The starting design is a 63-residue minibinder that lays two helices, joined by a loop, against a 5'-nucleotidase from Megamonas. All structures and outcomes here are computed predictions, with nothing measured in a laboratory.

Target sequence: MKAGNSEFMLKAVIFDFDGTIGDTLKLVIESIREAVSPFMDRELSDDEIADTFGPIEEGSILKFVDEKDYEEACKLLYDAYARLHKEITPKPFTGVVDLIKYLKSKNLIVILATGKGAKTCEISLKQYQMENLFDKIKTGSIKGGIKPQMMQEVIDEYKLSADEVIYIGDAPTDIDAARQVGVKIASVLYGTRIEEEAVKAKNPDAICYSIEDVKKYLTSLI

Starting design: SMAEELREQLEESLAYFRAALKQAQEQLARGEGLPPETQREIIARYKAQIADAEGLLAKLKRN

In silico complex, binder last:
């Protein structure tokens, strides 16, 4: 028996990548470290590197190297990212591919929307064999990489209303972004970088501690 | 070039952040939209994002 006032009919699910599809924090940090180390005369801490995360991974590179070295450092980034992916996080979170296939079997539109740069996202999707799994992929770029804008673009492109869309992400800032657009959010707390208290304080629509929790919640909205 | 591409991306992001900041400030002033404390957090975040993008852009424009 449903409550008599439910108006939500889920039609689209938007996934973040880092910390949602794959456990990639260490991969990003180590790839940036390798990319910039040839141009620096000191070692960087994990926190120093993580504090540079911003628009895209290439933005972090520019915070450590001069413009003249930027192109070379980015090439080193992509080479390190591809190689270290195999060593650090060769597979996505267990169950996430099956979850996406399940959602598509229910005729839901499944979108990837990530702050990752296009190139690193491409490398990750190839590593995970997920290149063709999403109906749409939005990466950090000139036209995307700002999550409220990405969510609104999905609504507009697929002619949806905000209450037909849900975002799946791990960051507290994803909750703010979803709220700005009016999209539901399920926050996931199964990755390495867990900010549980910050997430709880922002009162997302659901908190999921596993892929199975995500599946159960999304199924309840179909 | 890759640097020119990033420069263009930063300029477009900056335009978005400035427009979003202006909208958030107007909503706060009118008492519309999100709760005031939440809106102030969003404003502070956009200001930080603008400052960061301006800093990177200045680095890329230096000859």
């Amino acid at each position: 028996m449903k409550a008599g006032n439910s108006e939500f009919m889920l039609k689209a699910v938007i996934f973040d990548f880092d910390g949602t599809i794959g456990d990639t924090l260490k991969l990003v940090i180590e790839s940036i470290r390798e990319a910039v180390s040839p141009f620096m005369d000191r070692e960087l801490s994990d926190d120093e590197i993580a504090d540079t995360f911003g628009p895209i991974e290439e933005g972090s590179i520019l915070k450590f190297v001069d413009e003249k070295d930027y192109e070379e450092a980015c090439k080193l980034l992509y080479d390190a990212y591809a190689r270290l992916h195999k060593e650090i996080t060769p597979k996505p979170f267990t169950g996430v591919v099956d979850l996406i296939k399940y959602l598509k079997s229910k005729n839901l539109i499944v979108i990837l929307a990530t702050g990752k740069g296009a190139k690193t996202c491409e490398i990750s999707l190839k590593q995970y064999q997920m290149e063709n799994l999403f109906d749409k992929i939005k990466t950090g770029s000139i036209k995307g990489g700002i999550k409220p804008q990405m969510m609104q673009e999905v609504i507009d492109e697929y002619k949806l209303s905000a209450d037909e869309v849900i975002y799946i992400g791990d960051a507290p800032t994803d909750i703010d972004a979803a709220r700005q657009v009016g999209v539901k959010i399920a926050s996931v707390l199964y990755g390495t970088r867990i900010e549980e208290e910050a997430v709880k304080a922002k009162n997302p629509d659901a908190i999921c501690y596993s892929i199975e929790d995500v599946k159960k919640y999304l199924t309840s909205l179909i | 070039s890759m640097a020119e591409e990033l420069r263009e991306q930063l300029e477009e992001s900056l335009a978005y952040f400035r427009a979003a900041l202006k909208q958030a400030q107007e909503q706060l002033a009118r008492g519309e939209g999100l709760p005031p404390e939440t809106q102030r957090e969003i404003i502070a975040r956009y200001k930080a994002q603008i400052a960061d993008a301006e800093g990177l852009l200045a680095k890329l424009k230096r000859n």

At one end of the interface, binder M2, L6, L56 and L60 rest on a patch around target L62 and Y70, beside a salt bridge from binder D52 to target K63. Helix 1 then passes target loop residues I142 and I146. At the other end, I42, R45 and Y46 of helix 2 meet the target helix bearing D176 and Q180. Each round alters the best design so far, called the incumbent.

In round 1, the Q9Y variant is predicted to bind the target better and becomes the incumbent. The helix 1 glutamine lay against target I142, whereas the tyrosine reaches target P55, I56, G140 and S141, and binder L6 gains target I56. A broad aromatic ring probably covers these loops more fully than a slender amide.

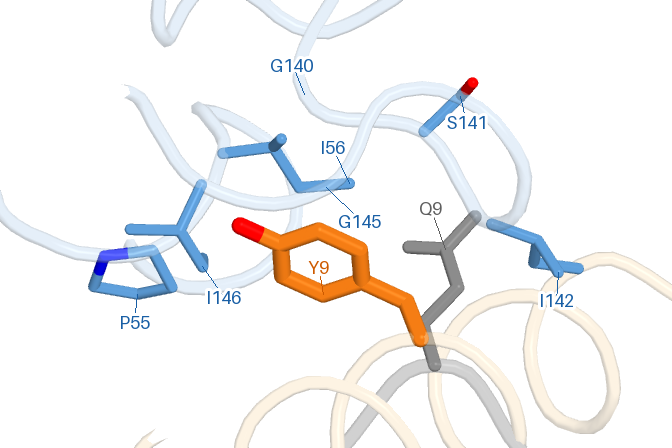
Q9Y is shown near target P55, I56, G140, S141 and I142, with the old side chain gray, the new one orange and target residues blue. These views use one predicted model apiece and draw its polar contacts as dashes; the discussion ignores those that don't recur across predictions.

In round 2, for the D52H variant, predicted binding strength shrinks. The helix 2 aspartate pairs with target K63, and with histidine the binder cannot be placed reliably. Loss of the negative charge facing that lysine is a likely cause, and D52 stays.

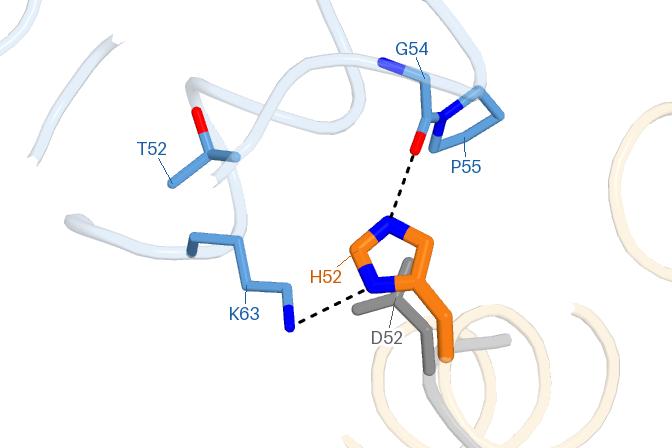
D52H is shown with target T52, G54, P55 and K63.

In round 3, the F17W variant leaves modelled recognition of the target about the same and is not kept. Either ring lies against target I146 from helix 1, so the larger one finds no new partner. Elsewhere, the backbone of binder K61 gains a hydrogen bond to target E67, while binder M2 loses target C74.

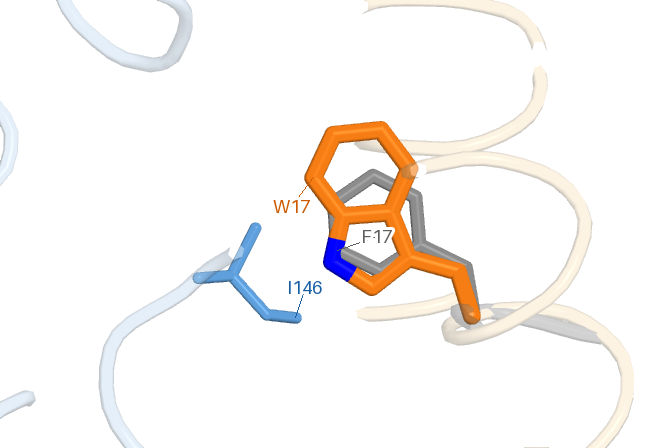
F17W is shown beside target I146.

In round 4, the N63R variant is expected to bind about as well as the incumbent, which stands. The binder's terminal asparagine hydrogen-bonds to target E67, while arginine finds no lasting contact, and binder L6 picks up target G59. A bond at the presumably mobile chain end appears to matter little.

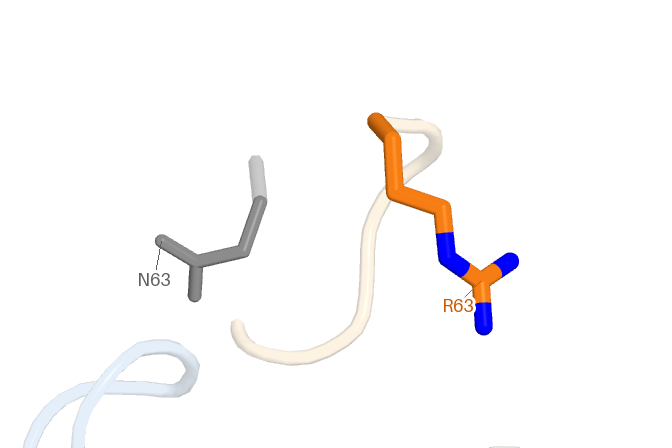
N63R is shown with the old binder laid onto the new pose and no target residue near enough to draw.

In round 5, for L6M+Y9W+F17Q+Y46H, computed binding strength persists, and the changes are not adopted. Binder M6 keeps target I56 and Y70 but trades L62 for E58. Binder W9 stays on the target loops and hydrogen-bonds to the backbone of S141, while binder Q17 still meets target I146. Binder H46 only grazes target Q180, losing the tyrosine's hydrogen bond. Each change may be tolerated, or gains and losses may cancel.

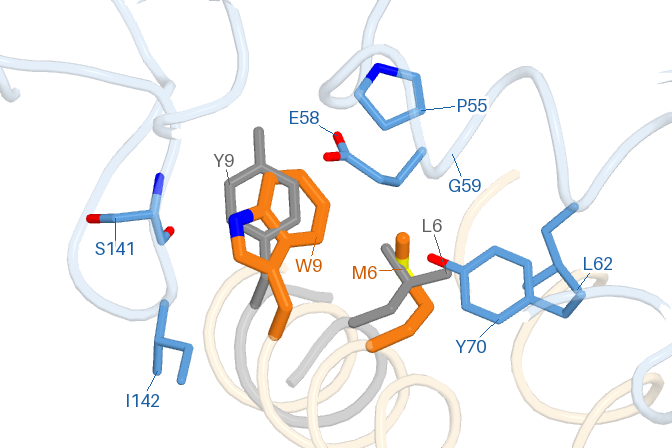
Y9W and L6M are shown with target P55, E58, L62, Y70, S141 and I142.

In round 6, predicted recognition by the I42R variant is far poorer, so I42 stays. This helix 2 isoleucine sits against target D176 and Q180, and the variant has no dependable bound arrangement. Although arginine could in principle pair with the aspartate, its long, charged side chain may not fit here.

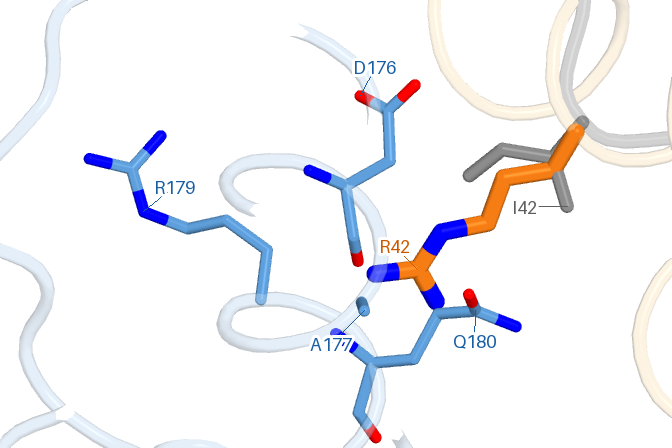
I42R is laid onto the earlier design's pose, near target D176, A177, R179 and Q180.

In round 7, the I42H variant is predicted to bind worse and is dropped. Histidine touches target D176 and hydrogen-bonds to it, but lacks the isoleucine's contact with target Q180. Together with the arginine result, this suggests that compact nonpolar packing is worth more here than a polar partner for the aspartate.

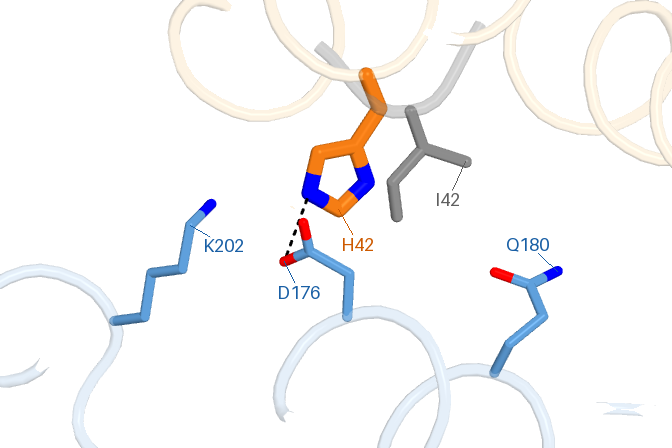
I42H is shown with target D176, Q180 and K202.

In round 8, for the T38W variant, modelled binding strength grows, and the change is carried forward. The helix 2 threonine scarcely reached target D176. Tryptophan hydrogen-bonds to that residue and spreads over target I175, R179 and K202. The indole plausibly suits this site because it offers both an NH donor and a flat face for the nonpolar parts of those side chains.

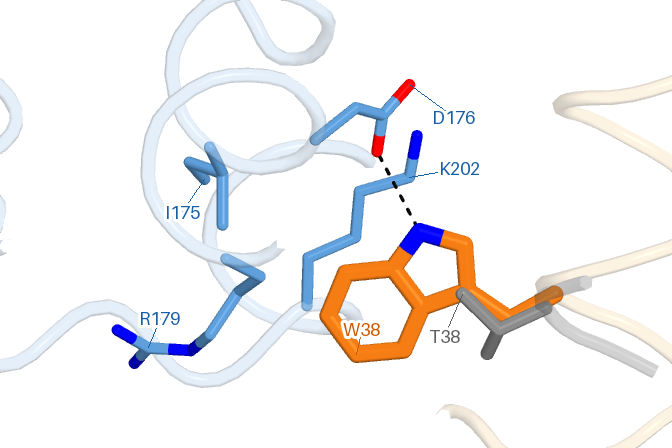
T38W is shown among target I175, D176, R179 and K202.

In round 9, computed recognition by M2I+S13A+W38T+Q39T is poorer, and the incumbent stands. Returning to threonine at binder position 38 removes the tryptophan's contacts, while positions 13 and 39 have little or no contact either way. Binder I2 adds target C74 and Y78, and binder A3 and L6 also gain contacts, but I42 and L60 lose some. Given round 8, the reversion is the likeliest cause, though the other changes may contribute.

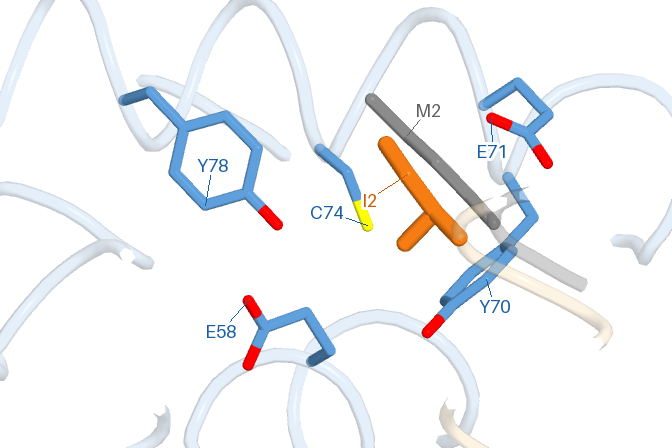
M2I is shown with target Y70, E71, C74 and Y78.

In round 10, the L6V+Y16R+D52K+K59L variant is expected to bind far worse and is discarded. It yields no trustworthy placement, so only the old contacts can be read. Binder L6 lies on target I56, L62 and Y70, and binder Y16 on target I146, P148 and Q149. Binder K59 donates hydrogen bonds to the target backbone at L62 and V65, which a leucine side chain cannot do. D52K would set a positive charge against target K63, in keeping with the loss in round 2, but no single change can be blamed.

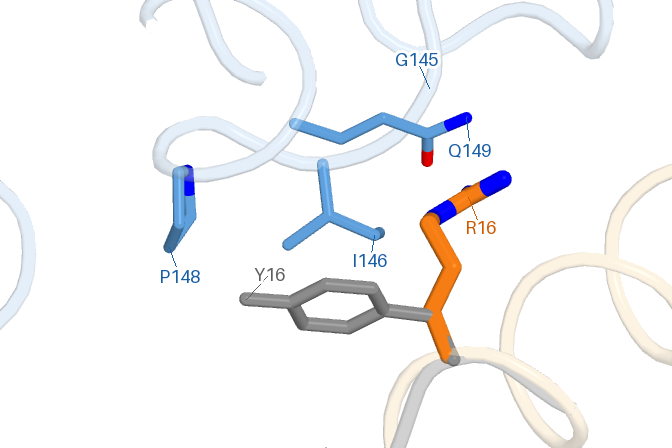
Y16R is laid onto the earlier design's pose, near target G145, I146, P148 and Q149.

In round 11, for the M2L variant, predicted binding strength grows, giving a new incumbent. At the start of helix 1, methionine touched target Y70 and E71. Leucine meets target E71, C74 and K119 and bonds to E71 through its backbone, while binder A3 takes over target Y70. The branched side chain may seat this end of the helix more snugly.

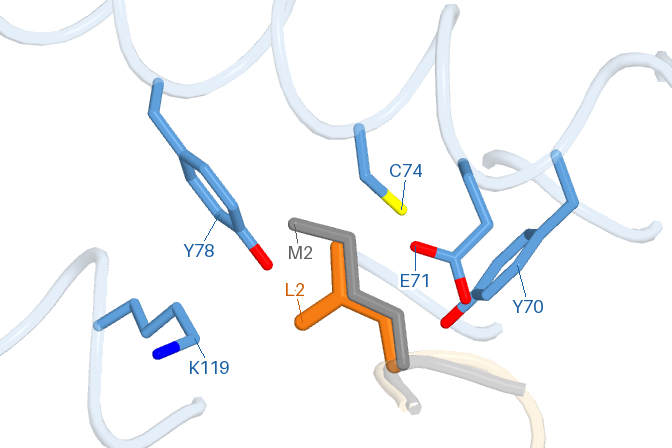
M2L is shown with target Y70, E71, C74, Y78 and K119.

In round 12, modelled recognition by the S13N variant is poorer, and the change is set aside. Serine on helix 1 only brushes target I146, and asparagine is similarly marginal against target G145 and I146. These contacts do not explain the loss.

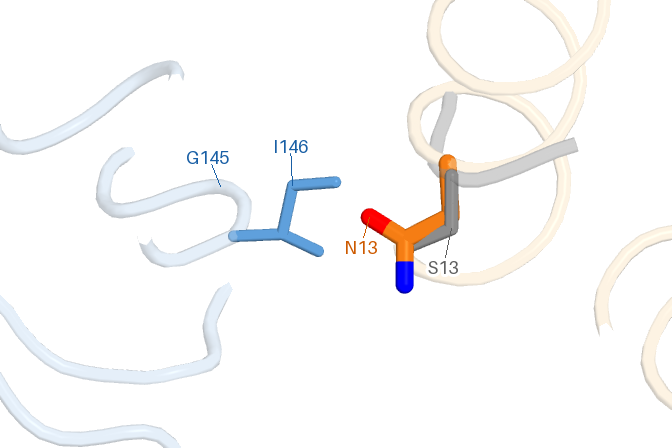
S13N is shown beside target G145 and I146.

In round 13, the R45Q variant is predicted to bind far worse, so the incumbent holds. Glutamine still lies against target T173 and D176, but a neutral hydrogen bond replaces the salt bridge to D176. Binder W38 also loses target I175 and K202 and its bond to D176. In this background, the arginine may help hold that stretch of helix 2 in place.

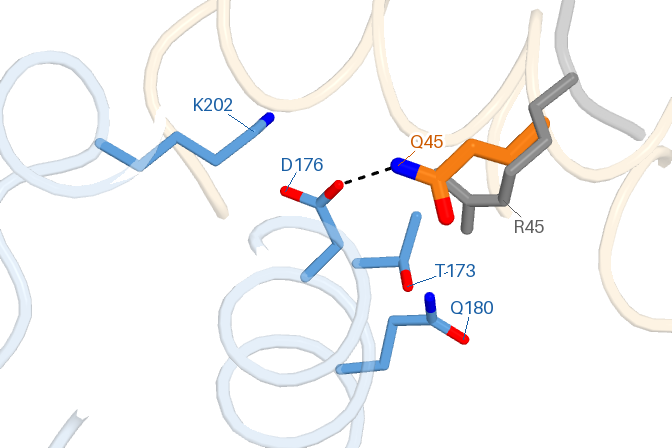
R45Q is shown with target T173, D176, Q180 and K202.

In round 14, for the I42L variant, computed binding strength shrinks sharply, and the change is rejected. Isoleucine rests on target D176, whereas leucine only skims D176 and Q180. Binder W38 again loses target I175 and its bond to target D176. With these neighbours, merely moving a side-chain branch seems enough to disturb the local fit.

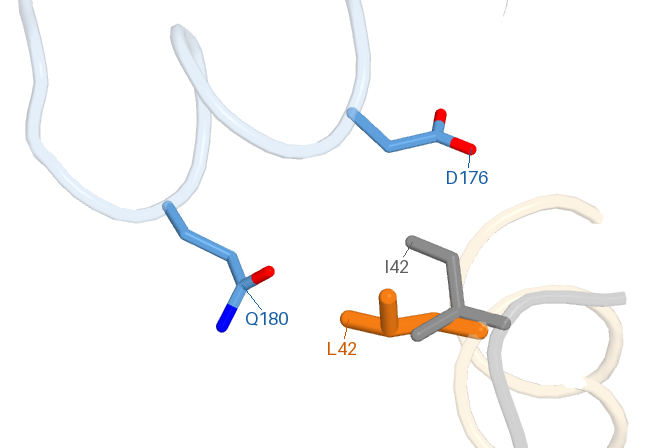
I42L is shown with target D176 and Q180.

In round 15, predicted recognition by E12S+S13N+F17Q+R45Q is better, and all four changes enter the incumbent. Binder S12 gives up target I142, N13 lightly touches target P55, G145, I146 and Q149, and Q17 loosens on target I146. Binder Q45 again hydrogen-bonds to target D176, and binder W38 again loses target I175 and its bond to D176. This time, however, target Q180 gains a hydrogen bond from binder Y16 and packing from binder I42.

S13N and R45Q were each harmful alone, so the effects do not simply add. The binder may settle differently around target Q180, but the gain can be credited only to the combination.

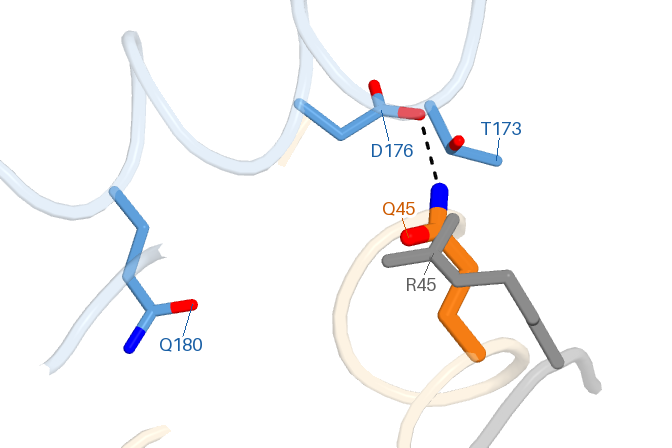
R45Q is shown with target T173, D176 and Q180.

In round 16, the I42L variant of this new incumbent is expected to bind about as well and is not kept. Leucine now rests on both target D176 and Q180, where isoleucine meets only Q180. Binder Y16 regains target P148, and binder Q45 loses target T173. The contrast with round 14 suggests that tolerance at position 42 depends on its surroundings, possibly including residue 45, one helical turn away.

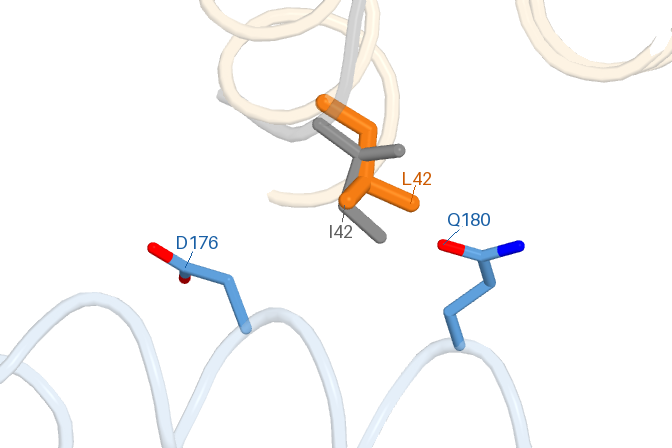
I42L is shown beside target D176 and Q180.

The best design overall is that of round 15, which carries M2L+Q9Y+E12S+S13N+F17Q+T38W+R45Q. It is predicted to bind far better than the starting design, and its interface is modelled with confidence.

Final design: SLAEELREYLESNLAYQRAALKQAQEQLARGEGLPPEWQREIIAQYKAQIADAEGLLAKLKRN

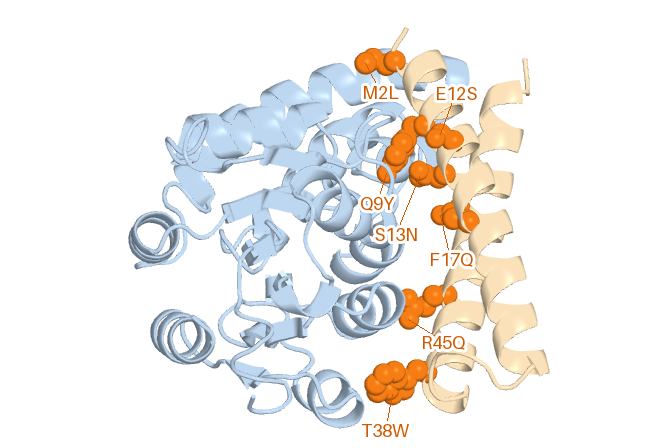
The whole final complex is shown with the target pale blue, the binder pale orange and side chains that differ from the start as orange spheres.

For this target, the predictions favor three side chains that each helped as a single change: leucine at binder position 2 against target E71 and C74, tyrosine at 9 across the target loops around P55 and S141, and tryptophan at 38 against target R179. They also favor an acid at binder position 52 facing target K63, and a compact aliphatic residue at 42 near target D176 and Q180, with isoleucine the safer choice. Binder L6, L56, K59 and L60 surround target L62, and binder Y16 and Y46 hydrogen-bond to target Q180, although none of these was tested alone.

The predictions argue against arginine or histidine at binder position 42 and against giving up the negative charge at 52, while a larger ring at 17 or arginine at 63 brings no clear benefit. Asparagine at 13 and glutamine at 45 are disfavored as lone changes, and are favored here only together and alongside serine at 12 and glutamine at 17.